The target is bovine fibroblast growth factor 18.

Target sequence: EENVDFRIHVENQTRARDDVSRKQLRLYQLYSRTSGKHIQVLGRRISARGEDGDKYAQLLVETDTFGSQVRIKGKETEFYLCMNRKGKLVGKPDGTSKECVFIEKVLENNYTALMSAKYSGWYVGFTKKGRPRKGPKTRENQQDVHFMKRYPKGQAELQKPFKYTTVTKRSRRIRPTHPG

Starting minibinder: NLQQLIQDMIQMIADFFKDQVEYEEEREEMRQKVQQARQSGSGLSEKELKEMEEIEETIQDFIADFPDDLEQLAKEMAQAYKKELAAQ

Co-folded model of the target and the binder:
Amino acid sequence: EENVDFRIHVENQTRARDDVSRKQLRLYQLYSRTSGKHIQVLGRRISARGEDGDKYAQLLVETDTFGSQVRIKGKETEFYLCMNRKGKLVGKPDGTSKECVFIEKVLENNYTALMSAKYSGWYVGFTKKGRPRKGPKTRENQQDVHFMKRYPKGQAELQKPFKYTTVTKRSRRIRPTHPG
Amino acid sequence: NLQQLIQDMIQMIADFFKDQVEYEEEREEMRQKVQQARQSGSGLSEKELKEMEEIEETIQDFIADFPDDLEQLAKEMAQAYKKELAAQ
Repeated sequence: EENVDFRIHVENQTRARDDVSRKQLRLYQLYSRTSGKHIQVLGRRISARGEDGDKYAQLLVETDTFGSQVRIKGKETEFYLCMNRKGKLVGKPDGTSKECVFIEKVLENNYTALMSAKYSGWYVGFTKKGRPRKGPKTRENQQDVHFMKRYPKGQAELQKPFKYTTVTKRSRRIRPTHPG
Repeated sequence: NLQQLIQDMIQMIADFFKDQVEYEEEREEMRQKVQQARQSGSGLSEKELKEMEEIEETIQDFIADFPDDLEQLAKEMAQAYKKELAAQ
């Protein structure tokens, strides 16, 4: 019992440090190949009609360093980009659900695609008019699910682990992240 | 909070009517393409046929989604109201 308690205590400290070092928070825009504009998290509404520099197109992206899993939060609204069970893109103030987790894929053409972690094979996508696609109607090789990351000038060098507040702490079964 | 959710609902309704106007404009543009193809005898290209299908699918999804979106927001409002009552 005491040895188990000591190991749990040590593991909690180690896991907390690992969580901080394994998570990255990056700020960038996602340019849609089909709309020619940037993804916006307007609140509950998601679109791809943002001009370069649009405040609703600034995305805070939480990345797991071991996997390609990301959660995407609109910097201005603090809503998370999520995909519900009907494949609809929606913004949610609470991003703790797996519906708000995407697998980031770098494609052969060097674009980025975002596949739902919960609904495998369903991608984030937008029409030419910047309207979201339903996940079931998307495929990896379609232009409407292809994005280009556009970092703020100079910000690429700042993509290092740092302290951040994540809305996901309460609902996760993993140990809390400690500030480093 | 409940007040913010009320504003969210107002915005959702406003967005619905704005989107309705945009979709009707897109439908009209497509009708004109079909008429031009009939007059010229050229038919519609594969790209144009795909665009027509996408517009109609988007409209159907849009119409089908709105009642569900309202219901979900109303549930969130009911929960917010219960929390405000419990905090009194």

All structures and outcomes here are computational predictions about the binding interface, not measurements.

The first candidate changes the binder's tyrosine 23 to phenylalanine, aspartate 61 to asparagine and leucine 73 to isoleucine. This badly hurts predicted binding relative to the starting design, which remains the template, meaning the best design so far. There, Asp61 lies against target Lys134 and forms a salt bridge with target Lys137, which a neutral amide cannot do. The candidate has no reliable pose, though, so its contacts cannot identify the cause.

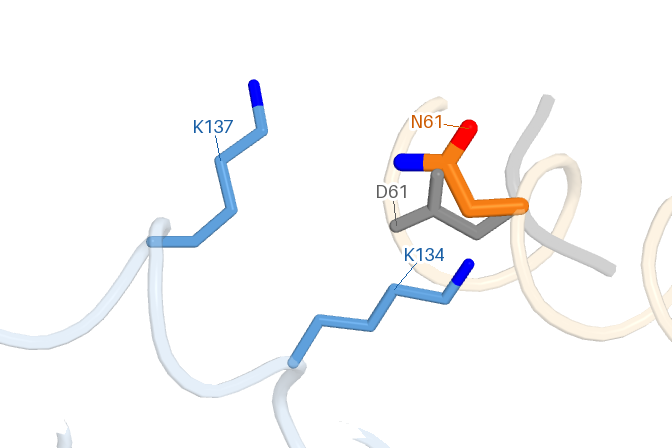
Aspartate 61 to asparagine near target Lys134 and Lys137, with the old side chain gray, the new one orange and target residues blue. In every panel, a dashed line is a polar contact in that particular model; the text follows the consensus of the predictions, so the two can differ.

Next come aspartate 8 to glutamate, tyrosine 23 to phenylalanine and leucine 73 to isoleucine. The predicted effect on binding is an improvement. Glu8 keeps the salt bridge to target Arg44, Ile73 rests against that arginine where leucine only grazed it, and Phe23 still contacts target Arg131 without the hydroxyl. Binder Glu29 and Glu57 gain bridges to target Lys129 and Arg133, while binder Asp65 loses one to target Lys86. A closer fit around Arg44 may contribute, but no substitution is tested alone. All three enter the template.

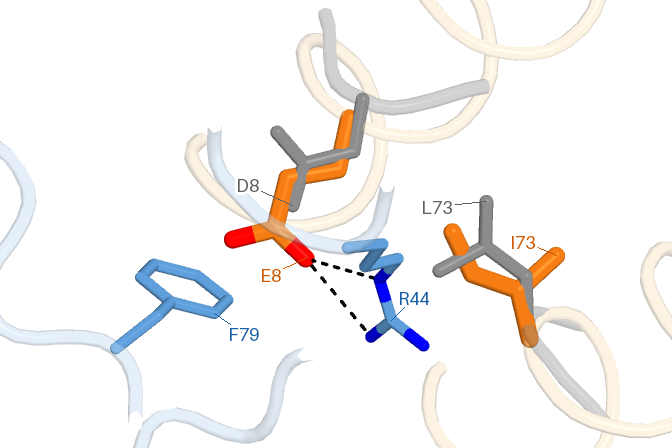
Aspartate 8 to glutamate and leucine 73 to isoleucine, with target Arg44 and Phe79.

The candidate with leucine 5 to aspartate, phenylalanine 23 to tyrosine and aspartate 61 to leucine is predicted to be strongly affinity-lowering. In the template, these positions meet target Arg44 (lightly), Arg131 and Lys134, respectively. Replacing an acid beside a lysine with a hydrocarbon plausibly costs electrostatic attraction, but the new placement is too uncertain to confirm that.

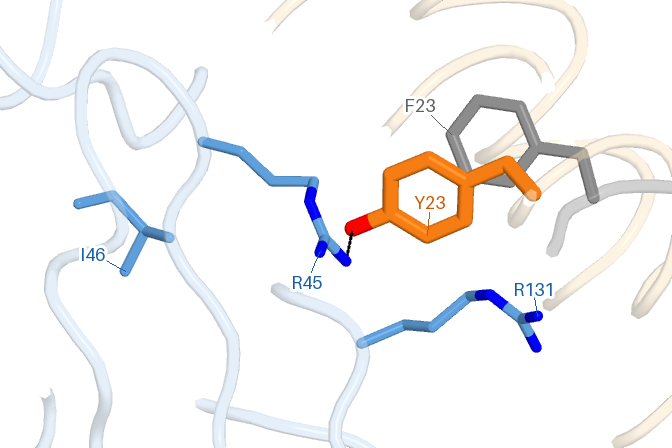
Phenylalanine 23 to tyrosine, with the old binder overlaid on the new pose and target Arg45, Ile46 and Arg131 shown.

Put simply, changing valine 21 to alanine, threonine 58 to leucine and isoleucine 73 to phenylalanine is expected to make the binder stick much less tightly. Binder Thr58 sits against target Thr127 and hydrogen-bonds to target Arg131, whereas Leu58 only skims that region. Phe73 still contacts target Arg44, and position 21 has no lasting contact either way. Binder Glu57 also loses its bridge to target Arg133. The extra bulk at 58 or 73 may disturb how the helix seats.

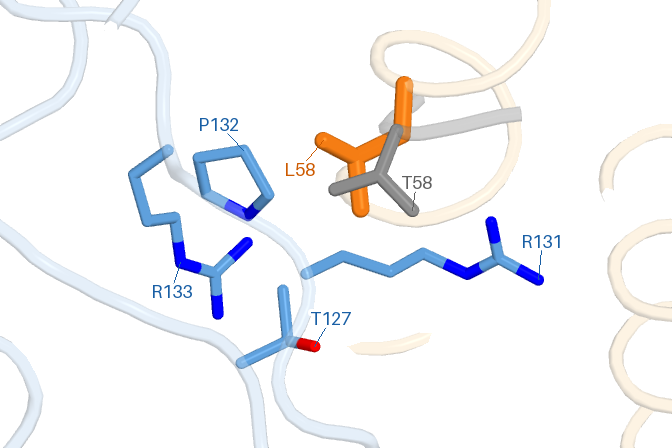
Threonine 58 to leucine, with target Thr127, Arg131, Pro132 and Arg133.

For aspartate 15 to asparagine, aspartate 61 to asparagine and isoleucine 63 to leucine, the computed verdict is strongly detrimental. The template's Asp15 pairs with target Arg45 and its Asp61 lies against target Lys134, while its Ile63 has no regular partner. No dependable complex emerges. Removing two negative charges that face basic residues is one possible reason.

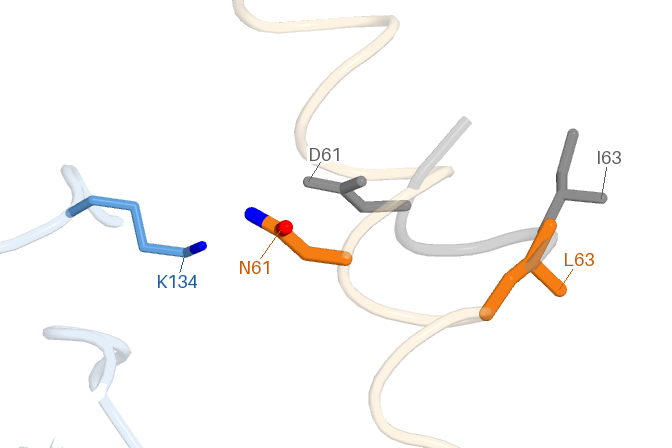
Aspartate 61 to asparagine and isoleucine 63 to leucine, with target Lys134 and the old binder overlaid on the new pose.

As far as predicted binding goes, combining phenylalanine 23 to glutamine, glutamate 51 to tryptophan and aspartate 65 to glutamate is highly detrimental. The binder gives up an aromatic ring against target Arg131 and the acid paired with target Lys128, and it lengthens the acid paired with target Lys134. Any of these could matter, and the uncertain pose cannot separate them.

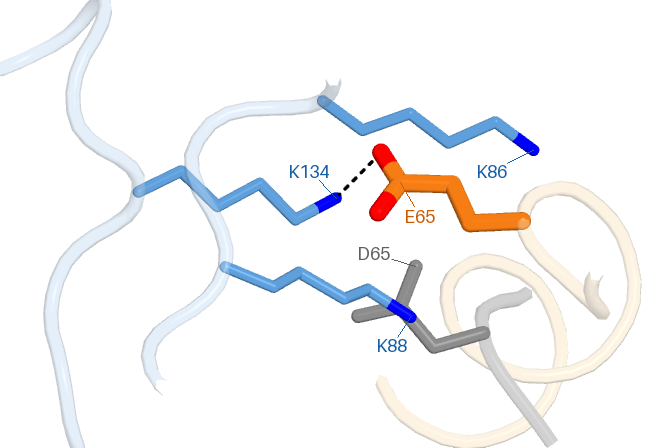
Aspartate 65 to glutamate, with target Lys86, Lys88 and Lys134.

Changing aspartate 19 to tryptophan, aspartate 61 to isoleucine and aspartate 69 to glutamine severely hurts modelled binding. The template's Asp19 and Asp69 form salt bridges with target Arg45 and Lys88, and its Asp61 touches target Lys134. The candidate cannot be placed with confidence, perhaps because both contacting helices lose negative charge at once.

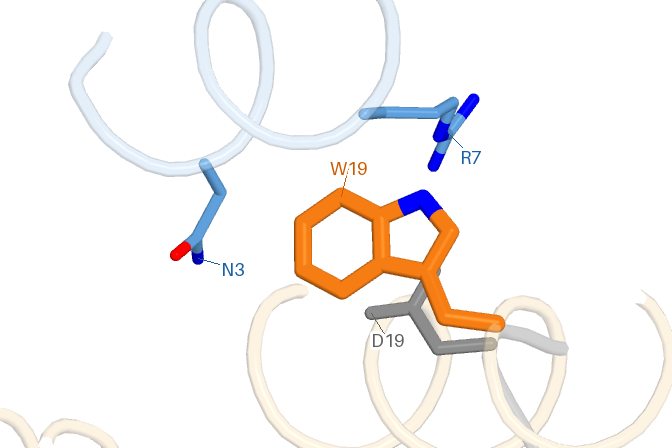
Aspartate 19 to tryptophan, with target Asn3 and Arg7 and the old binder superimposed on the new pose.

With phenylalanine 23 to arginine, isoleucine 55 to glutamate and isoleucine 73 to valine, the predicted effect on binding is a large reduction. The new contacts are unreliable, so any explanation rests on the old ones. Arg23 would bring positive charge beside target Arg131, and Val73 offers less surface to target Arg44. Binder Ile55 has no persistent target contact, so a charge there might act through the binder's fold.

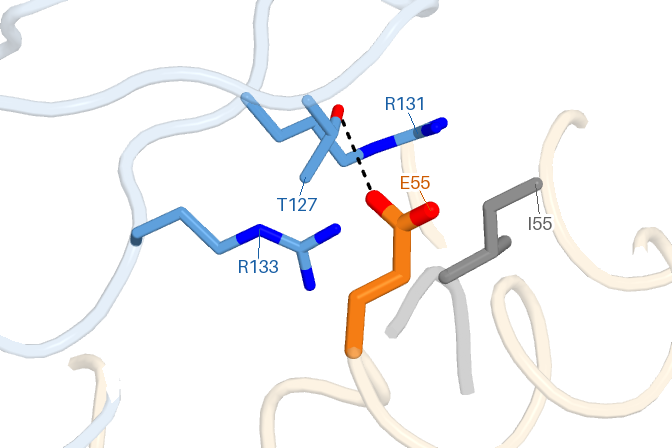
Isoleucine 55 to glutamate, with target Thr127, Arg131 and Arg133 and the old binder overlaid on the new pose.

The candidate carrying glutamate 8 to tryptophan, phenylalanine 62 to aspartate and aspartate 69 to asparagine is computed to be sharply affinity-lowering. It removes the acids paired with target Arg44 and Lys88, along with a ring that rests on target Arg131 and Pro132. The lost charge pairs are reasonable suspects, although there is no trustworthy pose to check.

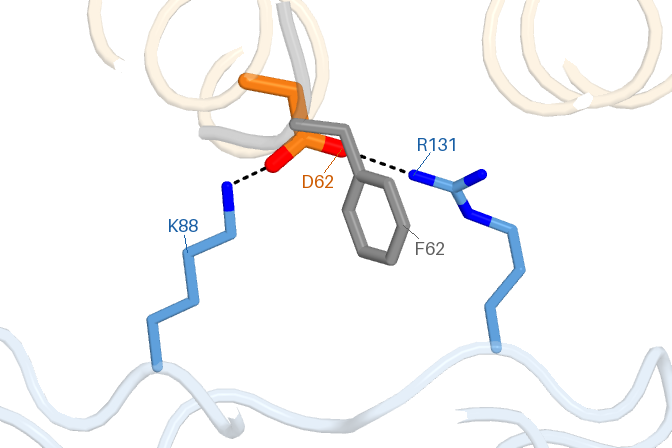
Phenylalanine 62 to aspartate, with target Lys88 and Arg131 and the old binder superimposed on the new pose.

Leucine 5 to aspartate, glutamate 22 to tyrosine and glutamate 26 to tryptophan together are predicted to make the binder stick far less tightly. In the template, Glu22 bridges target Arg49 and Arg131, while Glu26 pairs with that same Arg131 and lies along target Lys129. Aromatic rings can stack on arginine but supply no countercharge, which may be why no clear binding mode appears.

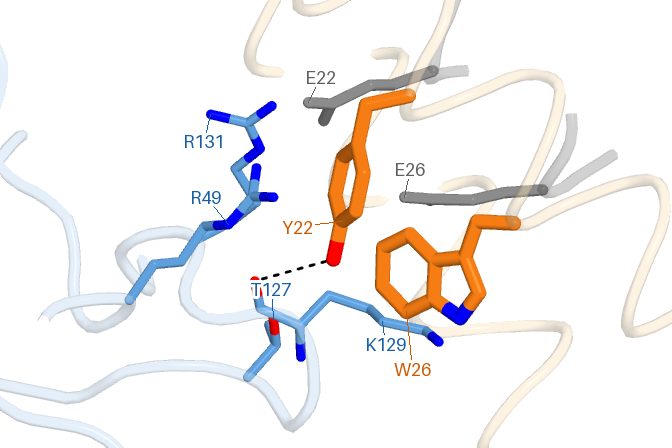
Glutamate 22 to tyrosine and glutamate 26 to tryptophan, with target Arg49, Thr127, Lys129 and Arg131.

For aspartate 61 to glutamate, aspartate 65 to alanine and aspartate 68 to tryptophan, the modelled verdict is strongly detrimental. Position 61 stays acidic, but the binder loses the carboxylates that pair with target Lys134 and Lys86. This suggests that the second helix's acids matter as a group, though the candidate's own contacts are unresolved.

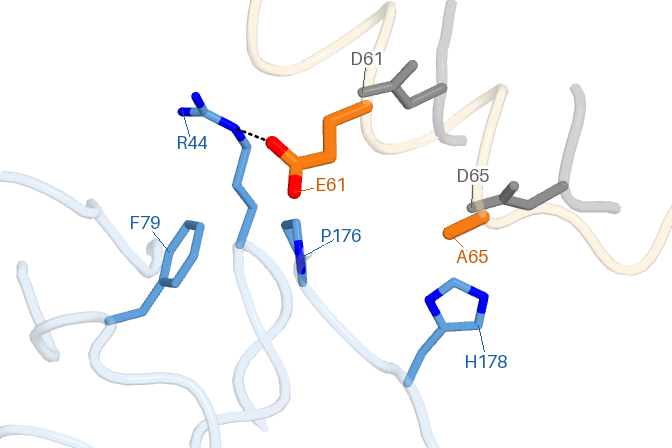
Aspartate 61 to glutamate and aspartate 65 to alanine, with target Arg44, Phe79, Pro176 and His178 and the old binder overlaid on the new pose.

As for glutamate 22 to glutamine, phenylalanine 62 to aspartate and aspartate 68 to tyrosine, the combination is roughly neutral for predicted binding. Gln22 only brushes target Arg49 and Arg131, and Asp62 loses the ring's contacts. Tyr68, however, trades a salt bridge for packing against target Arg85 and Lys86 and a hydrogen bond to the arginine. That lysine also gains a backbone hydrogen bond with binder Ala64 and a bridge with binder Asp65. Gains appear to offset losses, and the template stays unchanged. Asp62, previously part of a large drop, is evidently tolerable in this combination.

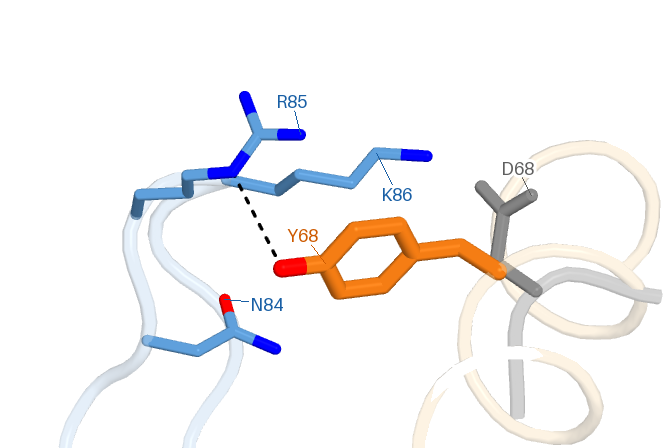
Aspartate 68 to tyrosine, with target Asn84, Arg85 and Lys86.

Changing glutamate 46 to alanine, threonine 58 to serine and alanine 64 to glutamate helps predicted binding. The contacts do not explain why. Ser58 has only glancing contact with target Thr127 and Arg131 and lacks threonine's hydrogen bond, while positions 46 and 64 have no stable partner before or after. Binder Glu29 and Glu57 even lose their bridges to target Lys129 and Arg133. All three substitutions are carried into the template.

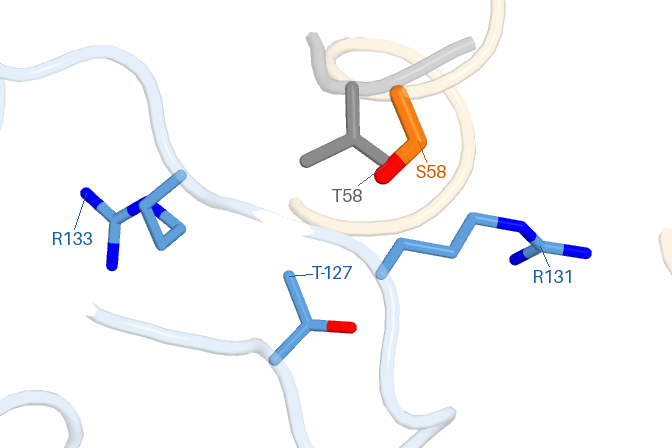
Threonine 58 to serine, with target Thr127, Arg131 and Arg133.

Judged against this template, the predicted effect of methionine 12 to aspartate, isoleucine 73 to tryptophan and glutamate 76 to tryptophan is a reduction in binding. Asp12 gains bridges to target Arg44 and Arg45 where methionine made little contact. But binder positions 8 and 76 lose their bridges to Arg44, although Trp76 still leans on it, and Trp73 loses isoleucine's packing. The new acid seemingly cannot make up for the disruption around that arginine.

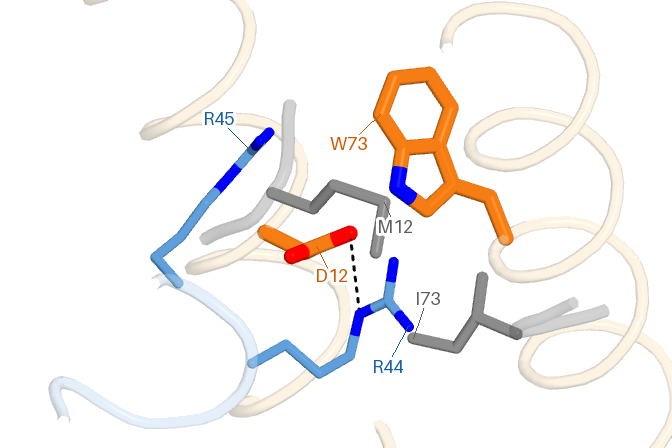
Methionine 12 to aspartate and isoleucine 73 to tryptophan, with target Arg44 and Arg45.

The candidate with lysine 47 to aspartate, glutamate 48 to aspartate and lysine 50 to glutamine is predicted to be about affinity-preserving. Binder Lys47 only grazes target Lys128, and none of the new side chains engages the target consistently. Making the binder more negative seems to achieve little at these peripheral positions, so the template is retained.

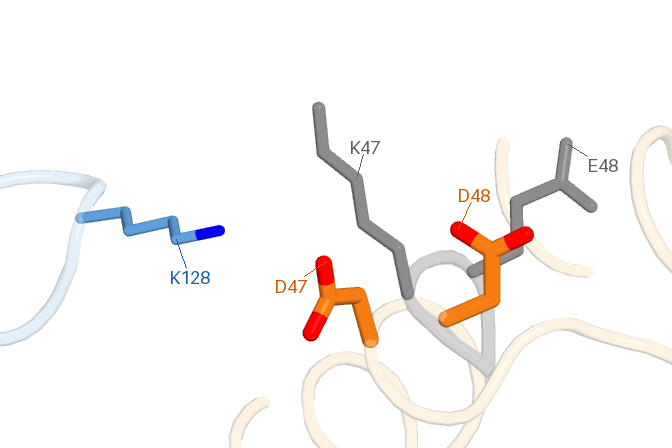
Lysine 47 to aspartate and glutamate 48 to aspartate, with target Lys128.

Changing aspartate 19 to tyrosine, glutamate 54 to serine and glutamate 57 to proline is expected to loosen the binder's hold greatly. Tyr19 reaches target Arg49 but exchanges a salt bridge with target Arg45 for a hydrogen bond. Ser54 loses contact with target Thr127, Pro57 loses the bridge to target Lys137, and binder Glu22 no longer pairs with target Arg131. Proline may also distort the helix, since it lacks a backbone amide hydrogen.

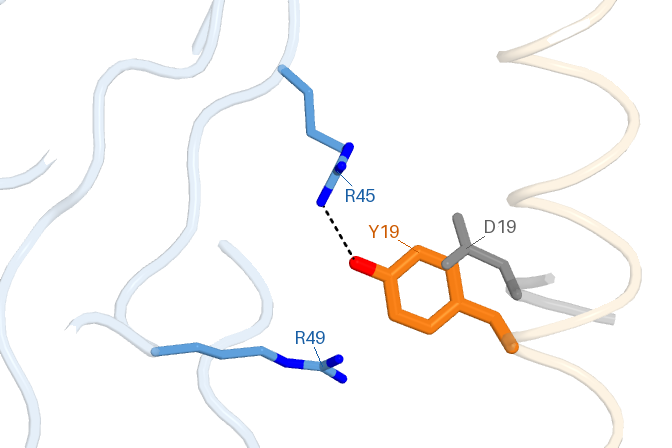
Aspartate 19 to tyrosine, with target Arg45 and Arg49.

For alanine 14 to lysine, aspartate 61 to asparagine and phenylalanine 62 to serine, the computed verdict is beneficial. Asn61 stays against target Lys134 but gives up the salt bridge that aspartate makes in this template. Positions 14 and 62 have no lasting target contact in either design. Elsewhere, binder Glu51 gains a bridge to target Lys128, binder Glu54 hydrogen-bonds to that lysine's backbone, and binder Glu57 switches from target Lys137 to Arg133. The second helix may be seating differently, though no single substitution can take credit. All three are kept, including the Asn61 seen in two much poorer candidates.

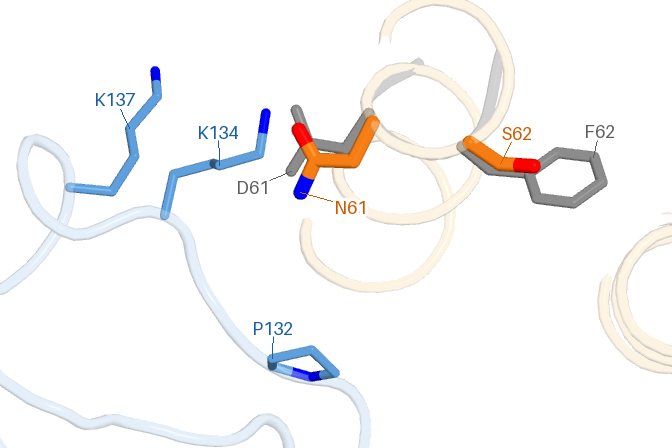
Aspartate 61 to asparagine and phenylalanine 62 to serine, with target Pro132, Lys134 and Lys137.

This candidate is the best overall, with a confidently modelled interface and far better predicted binding than the start: NLQQLIQEMIQMIKDFFKDQVEFEEEREEMRQKVQQARQSGSGLSAKELKEMEEIEESIQNSIEDFPDDLEQIAKEMAQAYKKELAAQ

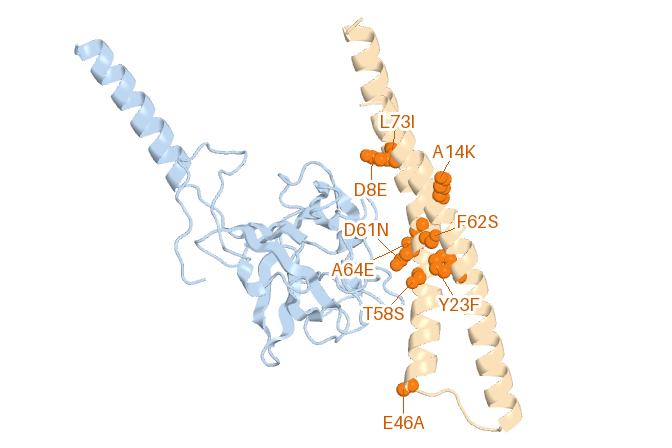
The final complex, with the target pale blue, the binder pale orange and side chains that differ from the start as orange spheres.

The predictions favor two acidic helices laid across the target's arginines and lysines. On the binder's first helix, Glu8 pairs with target Arg44, Asp15 and Asp19 with target Arg45, Glu22 with target Arg49 and Arg131, and Glu26 with target Arg131. On the second, acids at 51, 57, 65, 68, 69 and 76 meet target Lys128, Arg133, Lys134, Lys86, Lys88 and Arg44, respectively, while binder Glu54 bonds to the target's backbone.

Between those charges, the favored binder has phenylalanine at 23 and isoleucine at 73, each against a target arginine, and a small polar residue at 58. Position 61 can be a neutral amide, 62 need not be aromatic, and tyrosine at 68 is tolerated in one combination. The predictions generally disfavor removing several interface acids together, placing bulky aromatics around target Arg44 and putting proline in the contacting helix, though each of these lessons comes from substitutions made in groups.